# Reshaping an antibody against a bacterial antidote protein

A glutamate sits on a helix of the addiction module antidote protein from Candidatus Erwinia dacicola, and a serine-rich antibody loop cradles it in hydrogen bonds. That loop belongs to our starting design, an Fv made of heavy (VH) and light (VL) variable domains.

Target: MTNKFNNQQEIVEYLNLQAESGYHRVLIAAIRTVVRDKGVDPVAREACMTIDEVGSTLSGKTEPSFSAILKITKALRLKLHFTIA

Starting design: VH: DVQLQESGPSLVKPSQTLSLTCSVTGDSITNSPWSWIRKFPGNRLEYMGYVSSSGLLYYNPSLKSRISITRDTSKNQYYLDLNSVTTEDTATYYCANNLAEYWGQGTLVTVSA VL: DIVLTQSPATLSVTPGNSVSLSCRASQSIGDLLHWYQQKSHESPRLLIKFADELNSGIPSRFSGSGSGTDFTLSINSVETEDFGMYFCQQLNELPRTFGGGTKLEIK

The structures and binding effects here are all computed estimates that experiments would have to confirm. Numbering is sequential along each chain and follows no antibody scheme.

Initially, VH meets that glutamate, target E20, along with N16, L17, S21 and Y23. VL reaches target Y14, Q18 and the arginines R25, R32 and R36. Each candidate makes replacements in the parent sequence, meaning the best design so far.

## VH L57M with VL I29P and F50M

Against the parent sequence, this candidate is predicted to bind worse. VL M50 still lies against target Y23, and the other replaced positions remain peripheral. Elsewhere, VL R96 loses its hydrogen bond to target Q18, and packing on target N16 and L17 thins, perhaps because the loops shift.

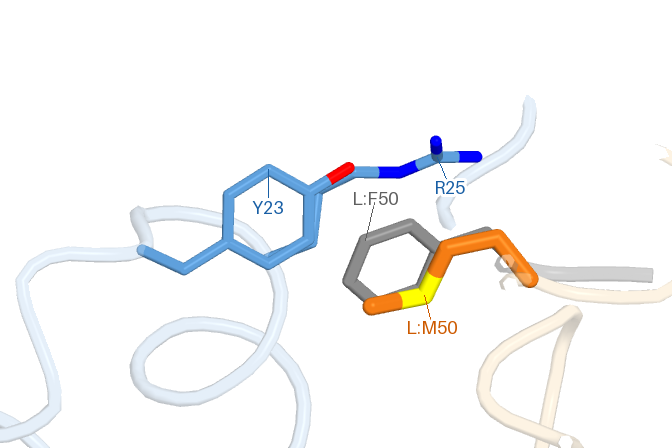
VL F50M beside target Y23 and R25, with the old side chain gray, the new one orange and target residues blue. In every panel, a dashed line is a polar contact in that particular model; the text goes by what most predictions agree on, which may be fewer bonds.

## VH S52T and S53P with VL N92D

Following these replacements, the antibody is predicted to bind more strongly. VL D92 turns a hydrogen bond with target R32 into a salt bridge. VH T52 keeps its hydrogen bond to target E20, while VH P53 trades hydrogen bonding to that glutamate for packing. The new charge pair plausibly helps, though its effect is not isolated. This becomes the parent sequence.

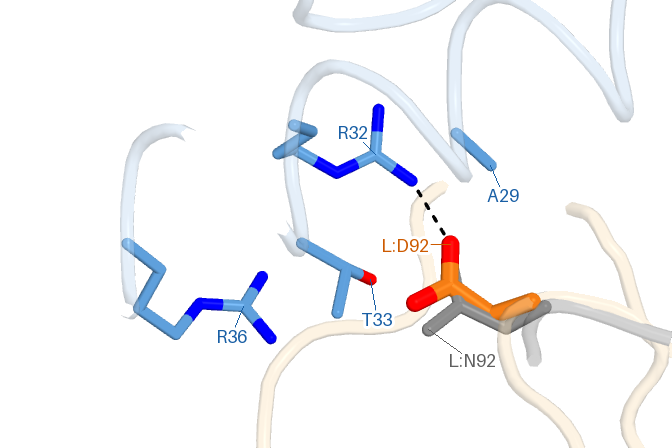
VL N92D with target A29, R32, T33 and R36.

## VH S32D and L99I with VL L32M

Of the parent sequence and this candidate, neither is the better predicted binder. VL M32 settles against target R25, V26 and A29, where leucine only grazes the helix. VH I99 retains contact with target Y23, and VH position 32 still has no steady partner. The added contacts bring no net benefit, so the parent stays.

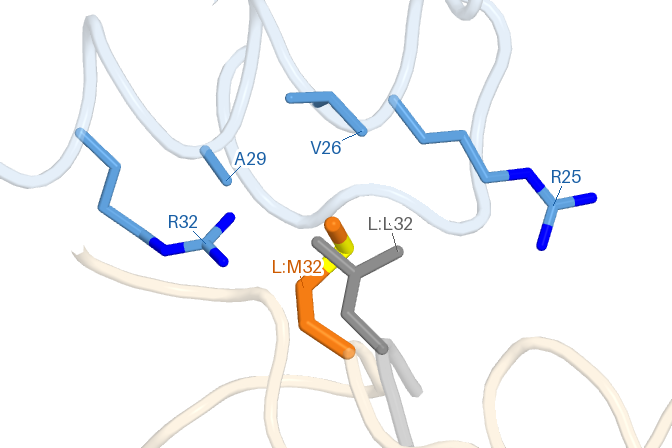
VL L32M with target R25, V26, A29 and R32.

## VL G30A, D31S and L32M

The predicted outcome for this trio, relative to the parent sequence, is a gain. VL M32 again covers target R25, V26 and A29, and VH L99 now reaches target V26. VL A30 remains marginal, while VL S31 gives up a salt bridge to target R25.

Flexible, nonpolar methionine seems suited to this patch, but it also appears in the previous, neutral candidate, so its companions probably matter. All three replacements are carried forward.

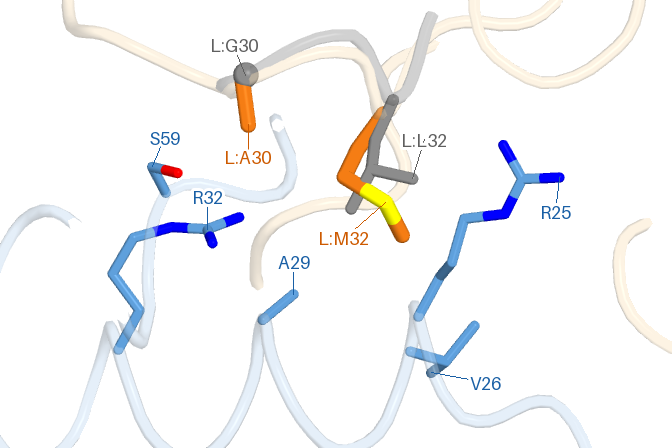
VL L32M and G30A with target R25, V26, A29, R32 and S59.

## VH P33D and Y58F with VL L94P

Where these replacements are made, predicted affinity slips. Proline has no backbone NH to donate, and VL P94 loses the backbone hydrogen bonds to target K4 and Y14. VH D33 stops packing against target E20, while VH F58 keeps contact with target L17. VH Y50 also loses its bond to the target L17 backbone.

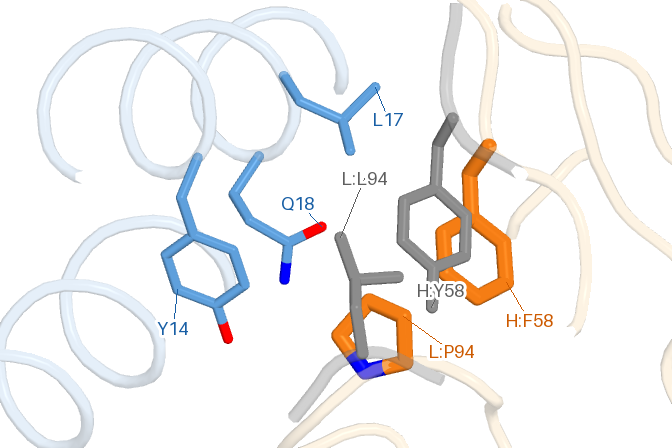
VL L94P and VH Y58F with target Y14, L17 and Q18.

## VL I29Y, M32I and E93Q

Modelling suggests that these replacements leave affinity far lower than before. VL Q93 loses glutamate's salt bridge to target R36 and hydrogen bond to target T33, resting against target N3 instead. VL I32 keeps methionine's partners and VL Y29 hardly engages, making the lost charge a likely contributor.

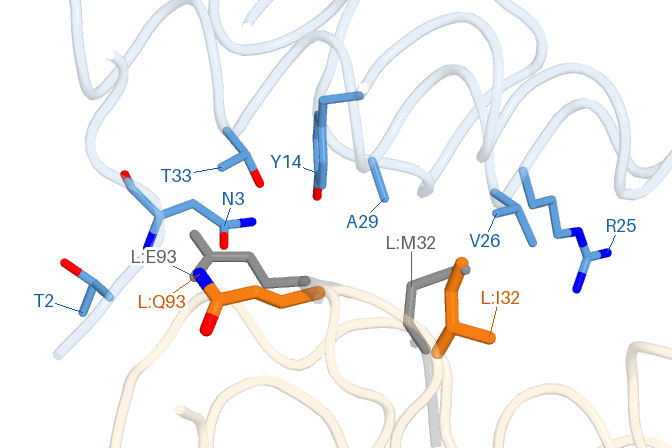
VL E93Q and M32I with target N3, Y14, R25, V26, A29 and T33.

## VL S28R, A30L and E93Q

Compared with the parent sequence, computed binding is worse. VL L30 adds packing against target R32 and S59, but VL Q93 again forfeits the bonds to target T33 and R36. VL R28 only brushes target R32 and R36, where another positive charge is probably unwelcome.

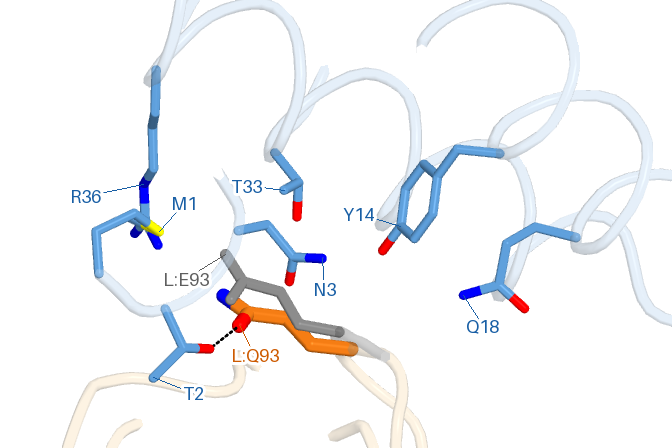
VL E93Q with target N3, Y14, Q18, T33 and R36.

## VH Y58S with VL I29V and L94Y

After these replacements, the antibody is expected to bind far more weakly. VL Y94 loses leucine's packing on target Y14 and Q18 as well as its backbone hydrogen bonds, suggesting that the ring fits poorly. VH S58 still touches target L17, and VL V29 stays peripheral. Farther away, VL F50 lets go of target Y23.

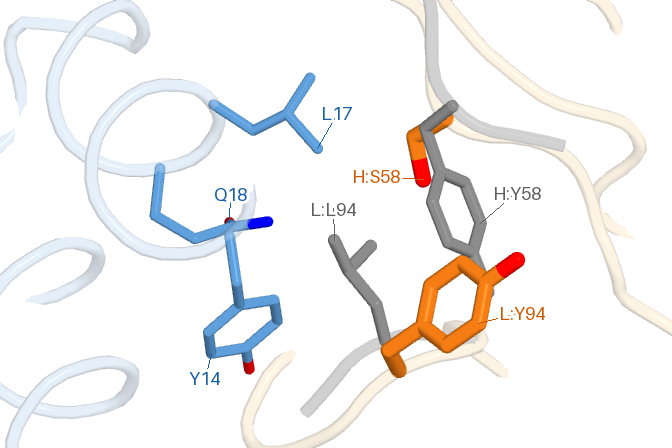
VL L94Y and VH Y58S with target Y14, L17 and Q18.

## VH S54R with VL A30D and L94V

Between this candidate and the parent sequence, the better predicted binder is the parent. VH R54 keeps the backbone hydrogen bond to target E20 but loses the one from serine's hydroxyl. The shorter VL V94 retains only packing on target Y14. VL D30 gains contacts with target R32, S59 and the G60 backbone, apparently too little to compensate.

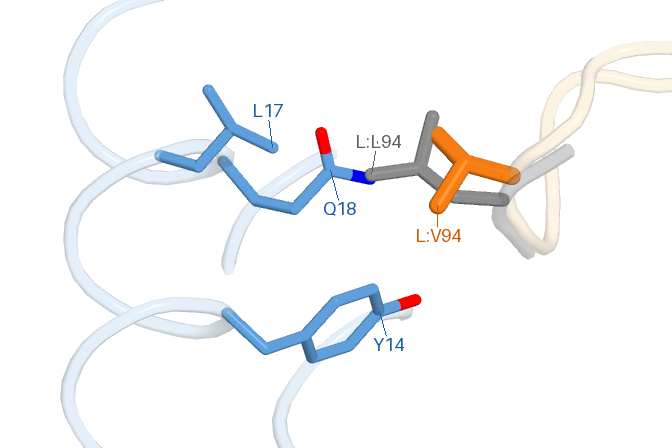
VL L94V with target Y14, L17 and Q18.

## VH P33D and L56Y with VL S28E

The computed result for this set is a loss against the parent sequence. VH D33 puts a negative charge near target E20, probably exchanging proline's packing for repulsion. VH Y56 leaves target N16 and L17 for E20, and VL E28 only skims target R36.

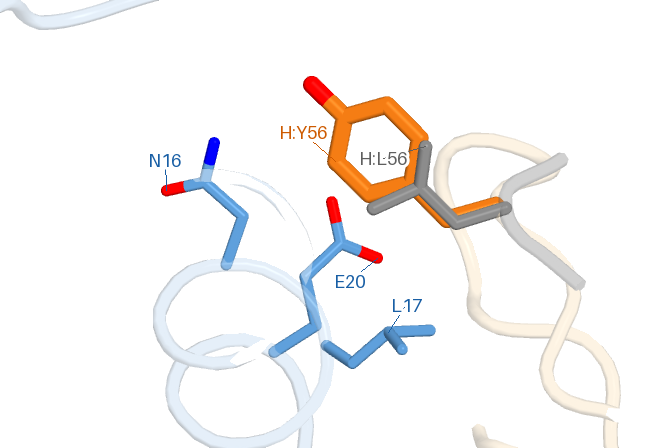
VH L56Y with target N16, L17 and E20.

## VH Y50N and P53N with VL I29Y

With these replacements, modelled affinity falls. VH Y50 both packs against target L17 and bonds to its backbone, and asparagine seems too short to do either well. VH N53 swaps packing on target E20 for a backbone hydrogen bond, while VL Y29 remains at the fringe.

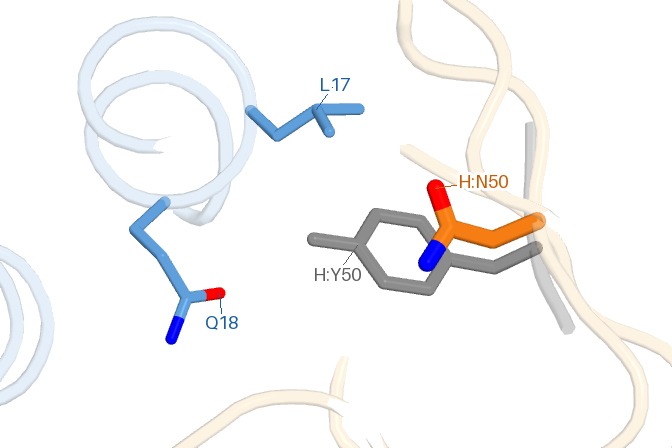
VH Y50N with target L17 and Q18.

## VH L99V with VL E93W and L94I

The prediction for this combination is lower affinity than before. VL W93 lies against target F5, Y14 and T33 but cannot form the salt bridge to target R36. VL I94 loses its backbone bonds and contact with target Q18, hinting that leucine's shape matters. The smaller VH V99 no longer reaches target V26.

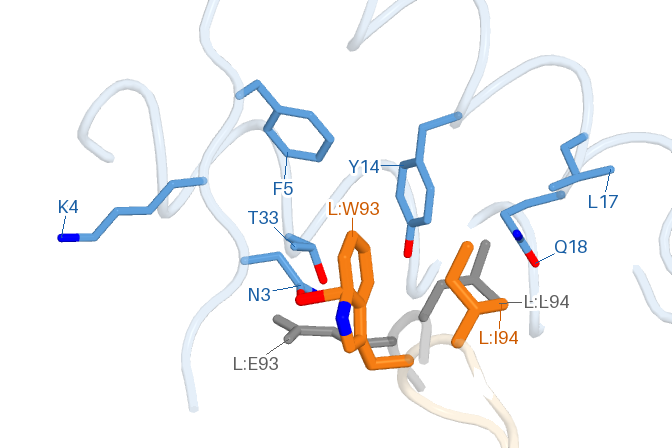
VL E93W and L94I with target K4, F5, Y14, Q18 and T33.

## VH T52V and L57A with VL L94V

Set against the parent sequence, this candidate has far worse predicted binding. VH V52 preserves threonine's packing but lacks the hydroxyl that bonds to target E20. VL V94 again holds only target Y14, and VH A57 loses a faint contact with target L17. Weakening both chains' hold at once may explain the large drop.

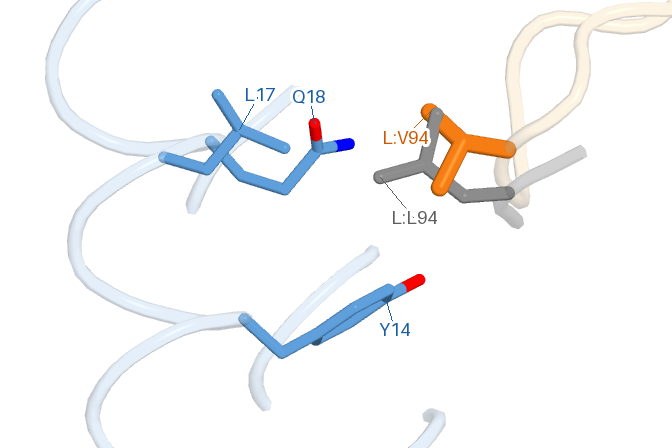
VL L94V with target Y14, L17 and Q18.

## VH L57S and Y58F with VL A30Y

Following these replacements, the antibody is predicted to bind about as strongly as before. VH F58 packs against target L17 as tyrosine does, suggesting that the hydroxyl is dispensable, and VH S57 remains marginal. VL Y30 adds contact with target R32 and S59 without evident benefit. The parent sequence stays.

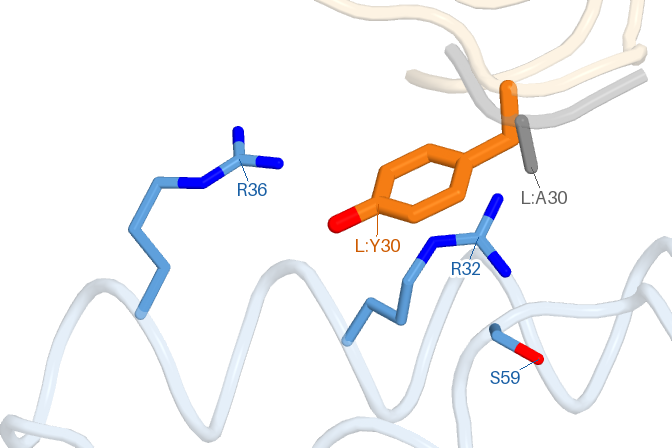
VL A30Y with target R32, R36 and S59.

## VH Y50H, P53N and L56E

Of this candidate and the parent sequence, the parent is predicted to bind better. VH H50 loses tyrosine's hydrogen bond and close packing at target L17. VH E56 gives up leucine's fit against target N16 and L17. VH N53 adds a backbone bond to target E20, which apparently cannot offset those losses.

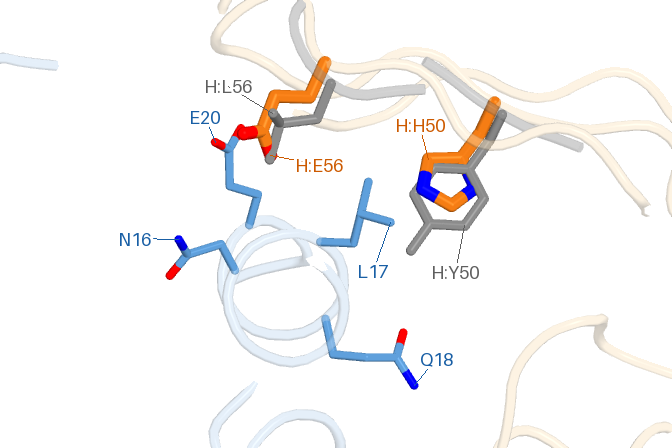
VH L56E and Y50H with target N16, L17, Q18 and E20.

## VH P33E and L56I with VL F50K

The predicted outcome here is a large loss relative to the parent sequence. VH E33 bonds to the target S21 backbone but brings a like charge close to target E20. VH I56 loses leucine's packing, and VH N98 releases target S21. VL K50 hydrogen bonds to target Y23 yet sits against the positive target R25, so repulsion may act on both chains.

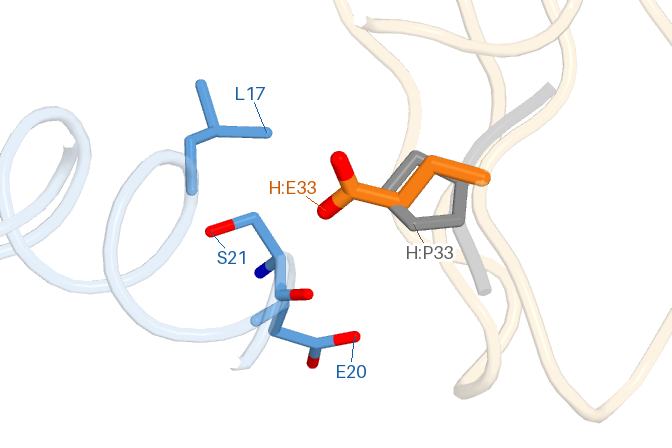
VH P33E with target L17, E20 and S21.

## The resulting design

The best design carries VH S52T and S53P with VL G30A, D31S, L32M and N92D. It is predicted to bind far better than the start, with a confidently modelled interface.

Final design: VH: DVQLQESGPSLVKPSQTLSLTCSVTGDSITNSPWSWIRKFPGNRLEYMGYVTPSGLLYYNPSLKSRISITRDTSKNQYYLDLNSVTTEDTATYYCANNLAEYWGQGTLVTVSA VL: DIVLTQSPATLSVTPGNSVSLSCRASQSIASMLHWYQQKSHESPRLLIKFADELNSGIPSRFSGSGSGTDFTLSINSVETEDFGMYFCQQLDELPRTFGGGTKLEIK

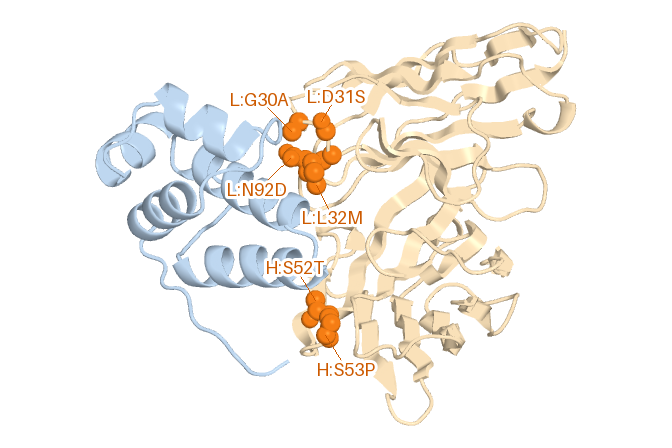
The whole final complex, with the target pale blue, the binder pale orange and side chains that differ from the start as orange spheres.

## What this target wants

Because replacements come in groups, preferences at single positions are inferences. Around target E20, the predictions favor hydroxyl groups at VH 52 and 54, with prolines packing at VH 33 and 53. Target L17 appears best served by VH Y50 and L56, beside either tyrosine or phenylalanine at VH 58.

Toward target R32 and R36, the predictions favor the acidic VL D92 and E93. The patch spanning target Y23 to A29 takes nonpolar packing from VL M32, VL F50 and VH L99, with VL E53 pairing with target R25. At target Y14 and Q18, VL L94 is preferred: every candidate replacing it fares worse and also loses the bond from VH Y50 to target L17.

The predictions argue against acids at VH 33, shorter side chains at VH 50 and loss of the negative charge at VL 93. Extra bulk at VL 30 adds contacts but shows no sign of improving predicted binding.